The target is a LamB/YcsF family protein from Gammaproteobacteria: MQLMFEAFADRAYDDAGFLVSRHLPNAVHHDPDTIIEQAIRIALKQPLLSNTGTWLSLEADTLCVHGDNEESIAAVKRIRTALDELS

The starting design is a 63-residue minibinder: SKYIYIYIKYRRKENGGKMSVTLFFYFPANNLIIKLEAEVETEEAVEAIAAMFKELAEELAEQ

In silico complex, binder last:
Amino acid sequence: MQLMFEAFADRAYDDAGFLVSRHLPNAVHHDPDTIIEQAIRIALKQPLLSNTGTWLSLEADTLCVHGDNEESIAAVKRIRTALDELS
Amino acid sequence: SKYIYIYIKYRRKENGGKMSVTLFFYFPANNLIIKLEAEVETEEAVEAIAAMFKELAEELAEQ
Repeated sequence: MQLMFEAFADRAYDDAGFLVSRHLPNAVHHDPDTIIEQAIRIALKQPLLSNTGTWLSLEADTLCVHGDNEESIAAVKRIRTALDELS
Repeated sequence: SKYIYIYIKYRRKENGGKMSVTLFFYFPANNLIIKLEAEVETEEAVEAIAAMFKELAEELAEQ
């Protein structure tokens, strides 16, 4: 039985690959460029940096993008383009 | 991509709290779901966000 695994474009990950607790500083990314880059890396299954600078390989079947703004929409479009180039 | 499946979901919270609009894209060739979610404060915002998400979905389906 395969479990669904969600990854989040706007959250920091620790060295073990778990979400950094919201009670800790910098648990949420606010910089749009950081969010977009993380979203693209998750979607393309490329490594991303943990909150301490360790490279992580997350395996996710669902990428969550939070937002109702032009940056979030642009990120989705960039991801679609990047996926088309891989196919 | 060939087989892009698109689904828009509306969710209303009890007690008149925040509402949300979610757009799902499924890319079977990549075994990937993209879940774009927005929390909204008013019915007018729901309509505006849903329209924006529908335009995005149509644009992506044409490619």

The site combines a strand edge with neighbouring helices. The binder's third strand pairs with the backbone of target D61, L63, V65 and G67. Its helix lies against target I73, V76, K77 and R80, while its second strand reaches target V76, R80 and L83. All structures and binding outcomes here come from computation, not measurement.

Each variant modifies the reference, the best binder so far.

## Variant 1

N31→G, L32→I and I33→L, all in the third strand, raise predicted affinity. Where leucine 32 meets only target A43, isoleucine also reaches D61, T62 and L83, suggesting that branching nearer the backbone fits this recess better. Position 33 keeps its strand pairing, and position 31 stays peripheral. This variant becomes the reference.

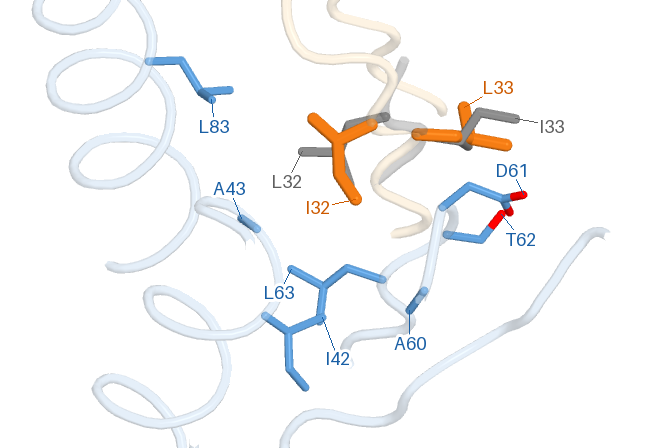
L32→I and I33→L near target A43, D61, T62 and L83, with old side chains gray, new ones orange and target residues blue. Dashes in these pictures mark polar contacts in a single prediction; the text goes by what most predictions agree on, which may be fewer bonds.

## Variant 2

With P28→V and E37→H, computed binding goes down sharply. Histidine keeps the backbone bonds to target V65 and G67 and rests against H66. Loop position 28 has no lasting target contact either way, but losing proline may loosen the turn: neighbouring binder F27 shifts from target L83 to V76 and R80.

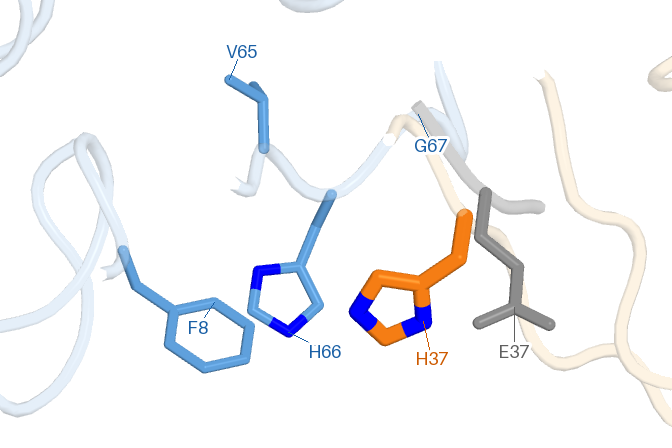
E37→H beside target V65, H66 and G67.

## Variant 3

The pair F27→N and N30→L underperforms in silico. Loop position 30 still touches target L83, but position 27, in the second strand, loses that contact, as does binder I32. A small polar amide is probably a poor replacement for an aromatic ring against leucine.

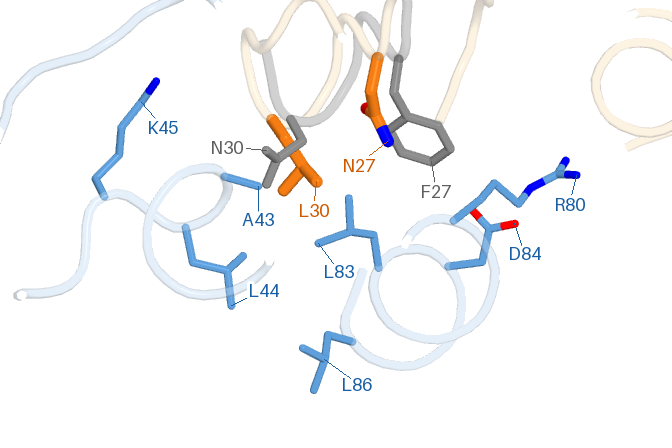
F27→N and N30→L near target R80, L83 and D84.

## Variant 4

Together, E37→H, I49→L and F53→Y leave predicted affinity essentially unchanged. In the helix, tyrosine 53 hydrogen-bonds to the backbone of target G67 and meets I73, whereas phenylalanine only grazes G67. Leucine 49 brushes the target, and position 37 loses its bond to target H66. Gains and losses may cancel, and the reference stays.

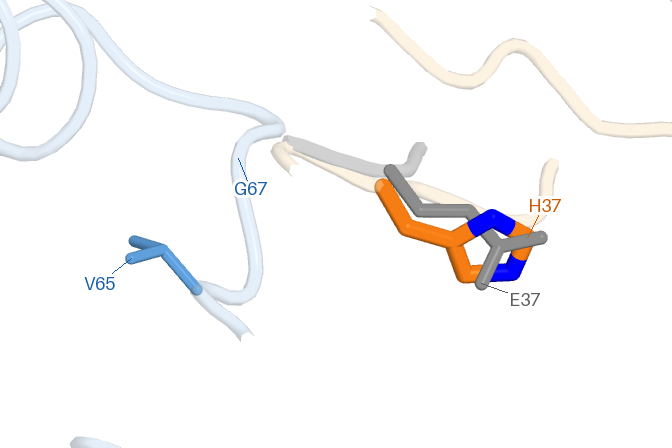
E37→H alongside target V65 and G67.

## Variant 5

Combining F27→Y with I32→A is far inferior by the score. In the reference, both residues touch target L83, and I32 also meets target A43, D61 and T62. The variant cannot be placed reliably. Alanine plausibly leaves a cavity, although tyrosine's added hydroxyl could also interfere.

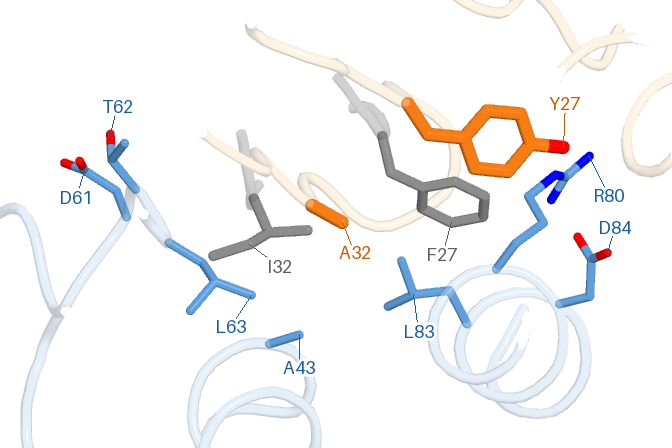
F27→Y and I32→A overlaid on the reference pose, near target A43, R80 and L83.

## Variant 6

Computed binding goes down with M19→F, L33→T and I49→L. Position 19 stays off the interface, threonine 33 keeps the strand pairing and contact with target T62, and leucine 49 gains target D68. Binder L56 loses target V76, but the contacts offer no clear explanation.

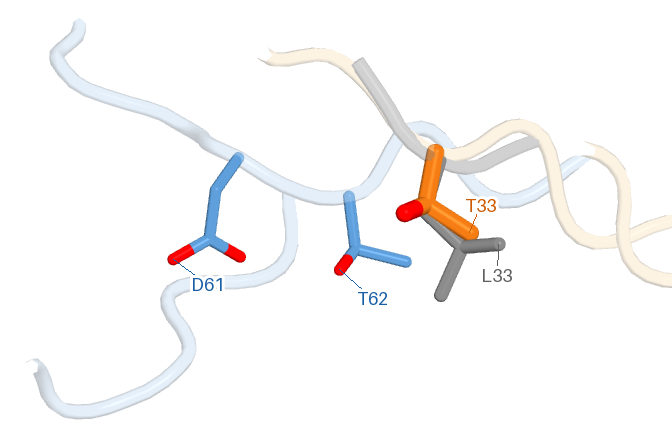
L33→T beside target D61 and T62.

## Variant 7

F25→Y and E59→M give much lower predicted affinity, with no dependable pose. Methionine cannot form the salt bridge that helix residue E59 makes with target K77, and tyrosine adds a hydroxyl to a ring lying against target R80. Either could be responsible.

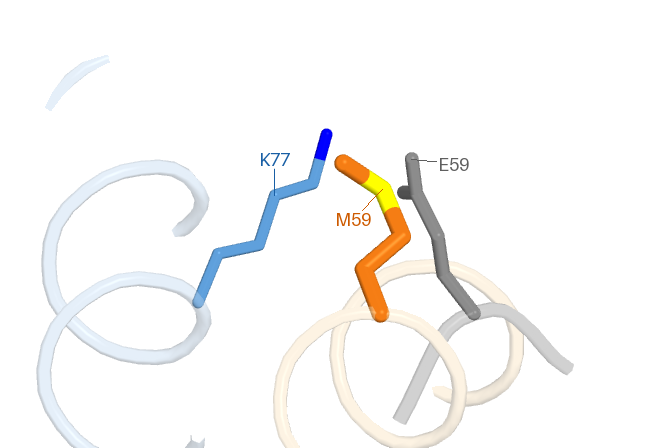
E59→M overlaid on the reference pose, beside target K77.

## Variant 8

The combination K35→A, F53→A and L60→M underperforms badly in silico, and its placement is uncertain. Alanine 35 removes a side chain that pairs with target E6 and covers T62 and C64. Losing the F53 ring may undermine the binder's own packing, while methionine 60 may fit target V76 and R80 less well than leucine.

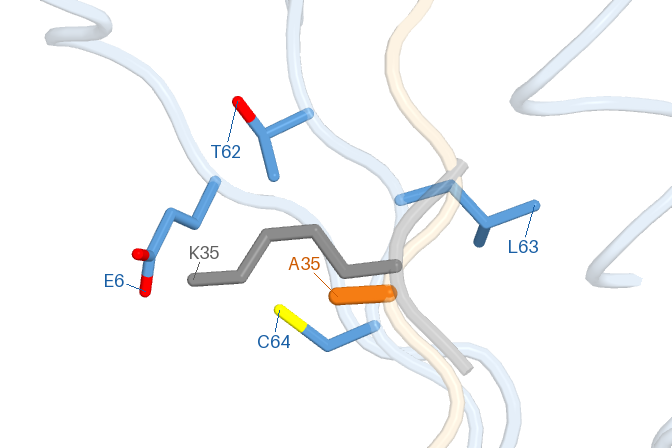
K35→A near target E6, T62 and C64.

## Variant 9

After K35→L and E39→D, computed binding is about level, so neither is kept. Leucine gives up the salt bridge to target E6 but preserves the strand pairing and packing against T62 and C64. Position 39 loses only a glancing contact with target H66. Lysine's hydrocarbon stem may therefore matter more than its charge.

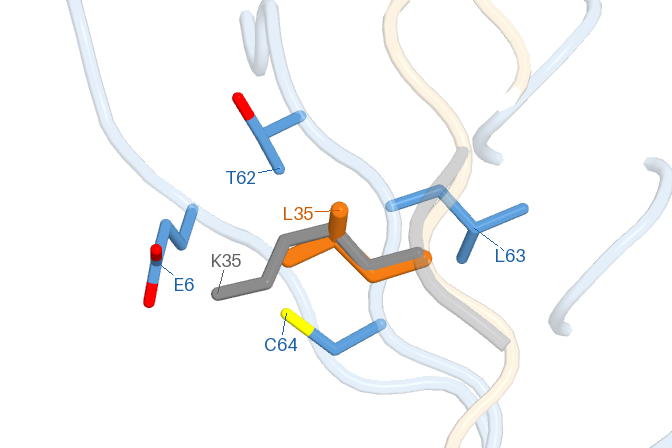
K35→L near target E6, T62 and C64.

## Variant 10

The reversions I32→L and L33→I lower predicted affinity. Leucine 32 retains target A43 but loses D61, T62 and L83, while isoleucine 33 adds target M4. Because binder G31 remains, this comparison isolates the benefit of the I32 and L33 pair. The contacts suggest that position 32 contributes more.

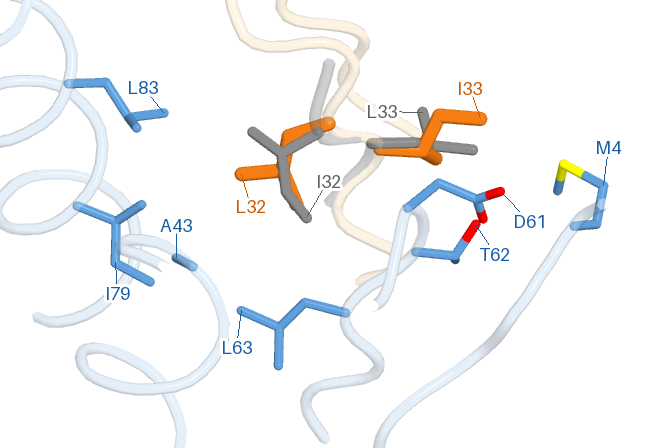
I32→L and L33→I near target M4, A43, T62 and L83.

## Variant 11

With F25→I and E37→H, the design outperforms the reference in silico and replaces it. Position 25 leaves target R80 and only skims V76, while histidine 37 maintains the strand pairing. Elsewhere, binder F27 gains target R80, binder F53 gains target I73, and the binder's G31 backbone bonds to target K45, though binder I32 loses target L83. The smaller residue 25 may let its neighbours settle, but neither substitution is tested alone.

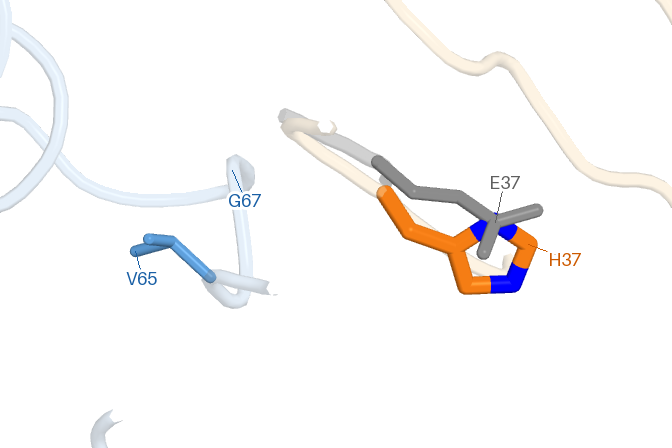
E37→H next to target V65 and G67.

## Variant 12

F27→R, K54→R and L60→I send computed binding steeply down, leaving no trustworthy pose. Arginine 27 replaces a ring lying on target R80 and L83 with a charge that R80 may repel. Isoleucine 60 could disturb the helix's fit against target V76 and R80. Binder K54 has no stable target contact to lose.

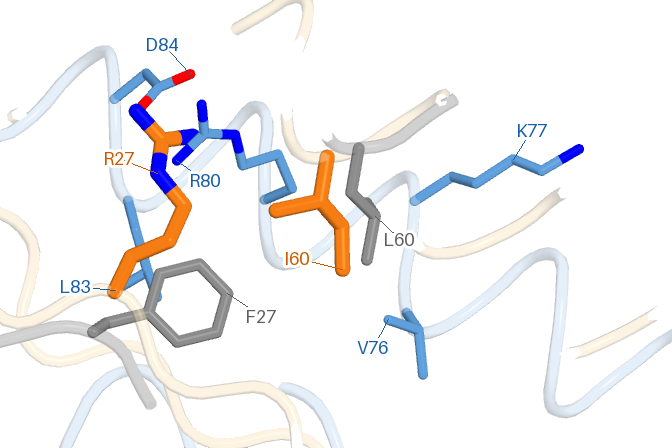
L60→I and F27→R overlaid on the reference pose, near target V76, R80 and L83.

## Variant 13

Predicted affinity is far lower with H37→E, E59→W and L60→K. Glutamate 37 keeps the strand pairing and adds contact with target H66, so the helix substitutions are the likelier cause. Tryptophan 59 trades the salt bridge with target K77 for packing against R80. Lysine 60 abandons target V76 and R80, consistent with a positive charge avoiding a greasy patch bordered by basic residues.

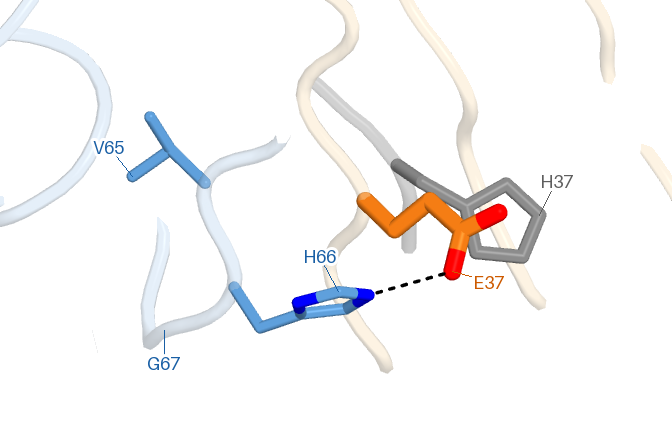
H37→E beside target V65, H66 and G67.

## Variant 14

The set F27→N, I34→L and L36→F is greatly inferior by the score and has no reliable placement. In the reference's third strand, I34 meets target L63 and I79, and L36 meets target V65, G67 and V76. Reshaping both may crowd this hydrophobic seam, compounding the loss of the ring at 27.

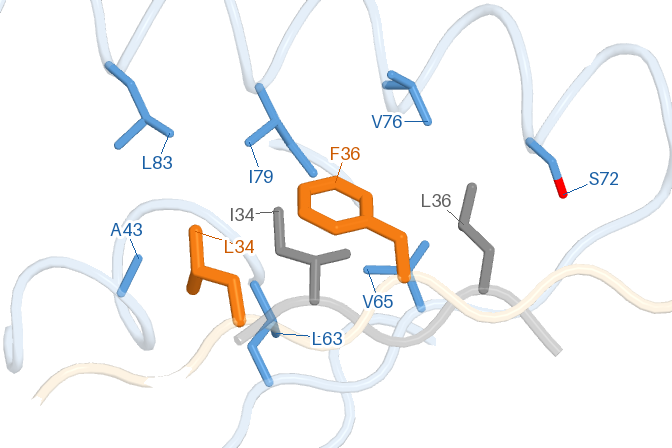
I34→L and L36→F among target L63, V65, V76 and I79.

## Variant 15

Computed binding falls a long way with I32→V, E59→S and Q63→K. The pose is unresolved, but each substitution has a plausible cost. Valine offers less bulk against target A43, D61 and T62, serine cannot form the salt bridge to target K77, and the terminal lysine puts a positive charge where glutamine hydrogen-bonds to target R80.

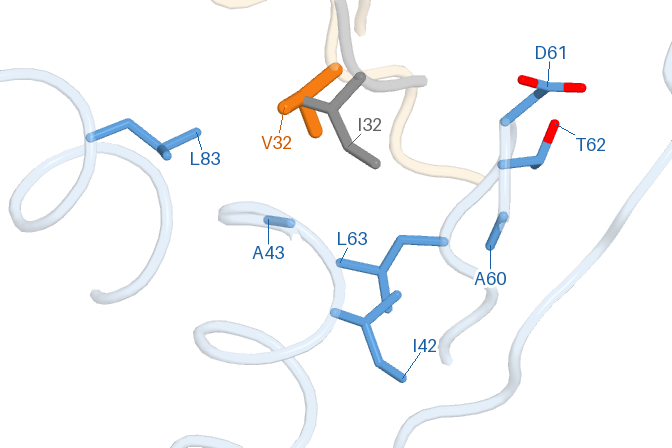
I32→V near target A43, D61 and T62.

## Variant 16

I4→E, I32→R and H37→Y together underperform severely in silico, yielding no convincing pose. Arginine seems too long and polar for the recess isoleucine occupies beside target A43. However, glutamate 4 also replaces a hydrophobic contact with target R80, and tyrosine 37 enlarges a strand-pairing residue, so the cause remains open.

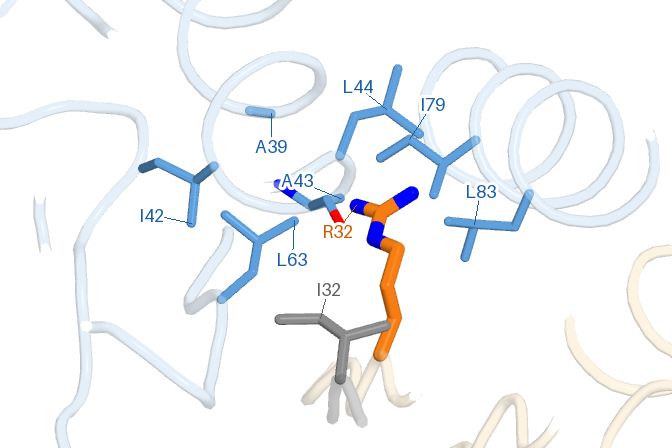
I32→R overlaid on the reference pose, among target I42, A43, L63 and L83.

## Variant 17

F27→R with K35→I gives much lower predicted affinity, and the binder's position is uncertain. Arginine again replaces the ring against target R80 and L83, while isoleucine removes the salt bridge to target E6. Since variant 9 tolerates losing that bridge, arginine is the stronger suspect, though isoleucine's branching may contribute.

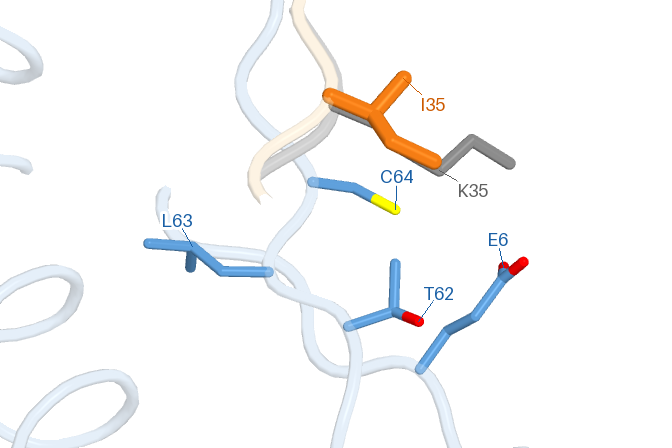
K35→I near target E6, T62 and C64.

## The final design

Variant 11 is the best overall, far superior to the start by the score and with a confidently predicted interface. It carries F25→I, N31→G, L32→I, I33→L and E37→H.

Its sequence is: SKYIYIYIKYRRKENGGKMSVTLFIYFPANGILIKLHAEVETEEAVEAIAAMFKELAEELAEQ

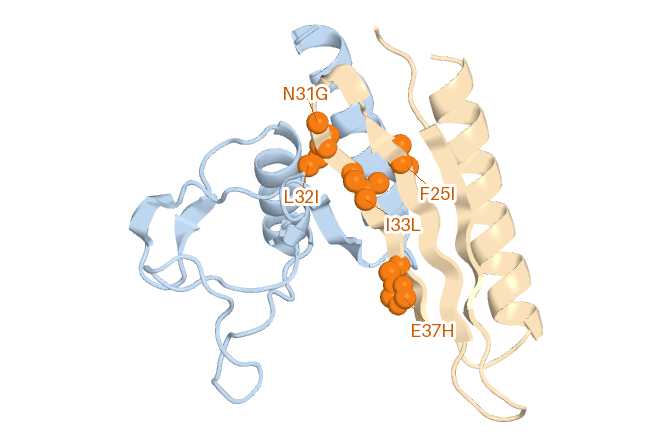
The final complex, with the target pale blue, the binder pale orange and side chains that differ from the start as orange spheres.

## What the target wants

The predictions favor a binder strand whose positions 33, 35 and 37 pair with the target backbone from D61 to G67. Along it, they favor isoleucine at 32 together with leucine at 33, aliphatic residues at 34 and 36, and a substantial hydrocarbon portion at 35, from lysine or leucine. Isoleucine 25 and histidine 37 are favored as a pair.

Against the target helix, the preferred design places F27 on target R80 and L83, and hydrophobic M52, F53, L56 and L60 along target I73 and V76. Acidic E59 complements target K77, and neutral, polar Q63 meets target R80.

The predictions disfavor polar or positive residues at 27, small or charged ones at 32, added positive charge near target R80, and loss of E59 or possibly P28. These cautions are inferences, since every variant changes several residues at once.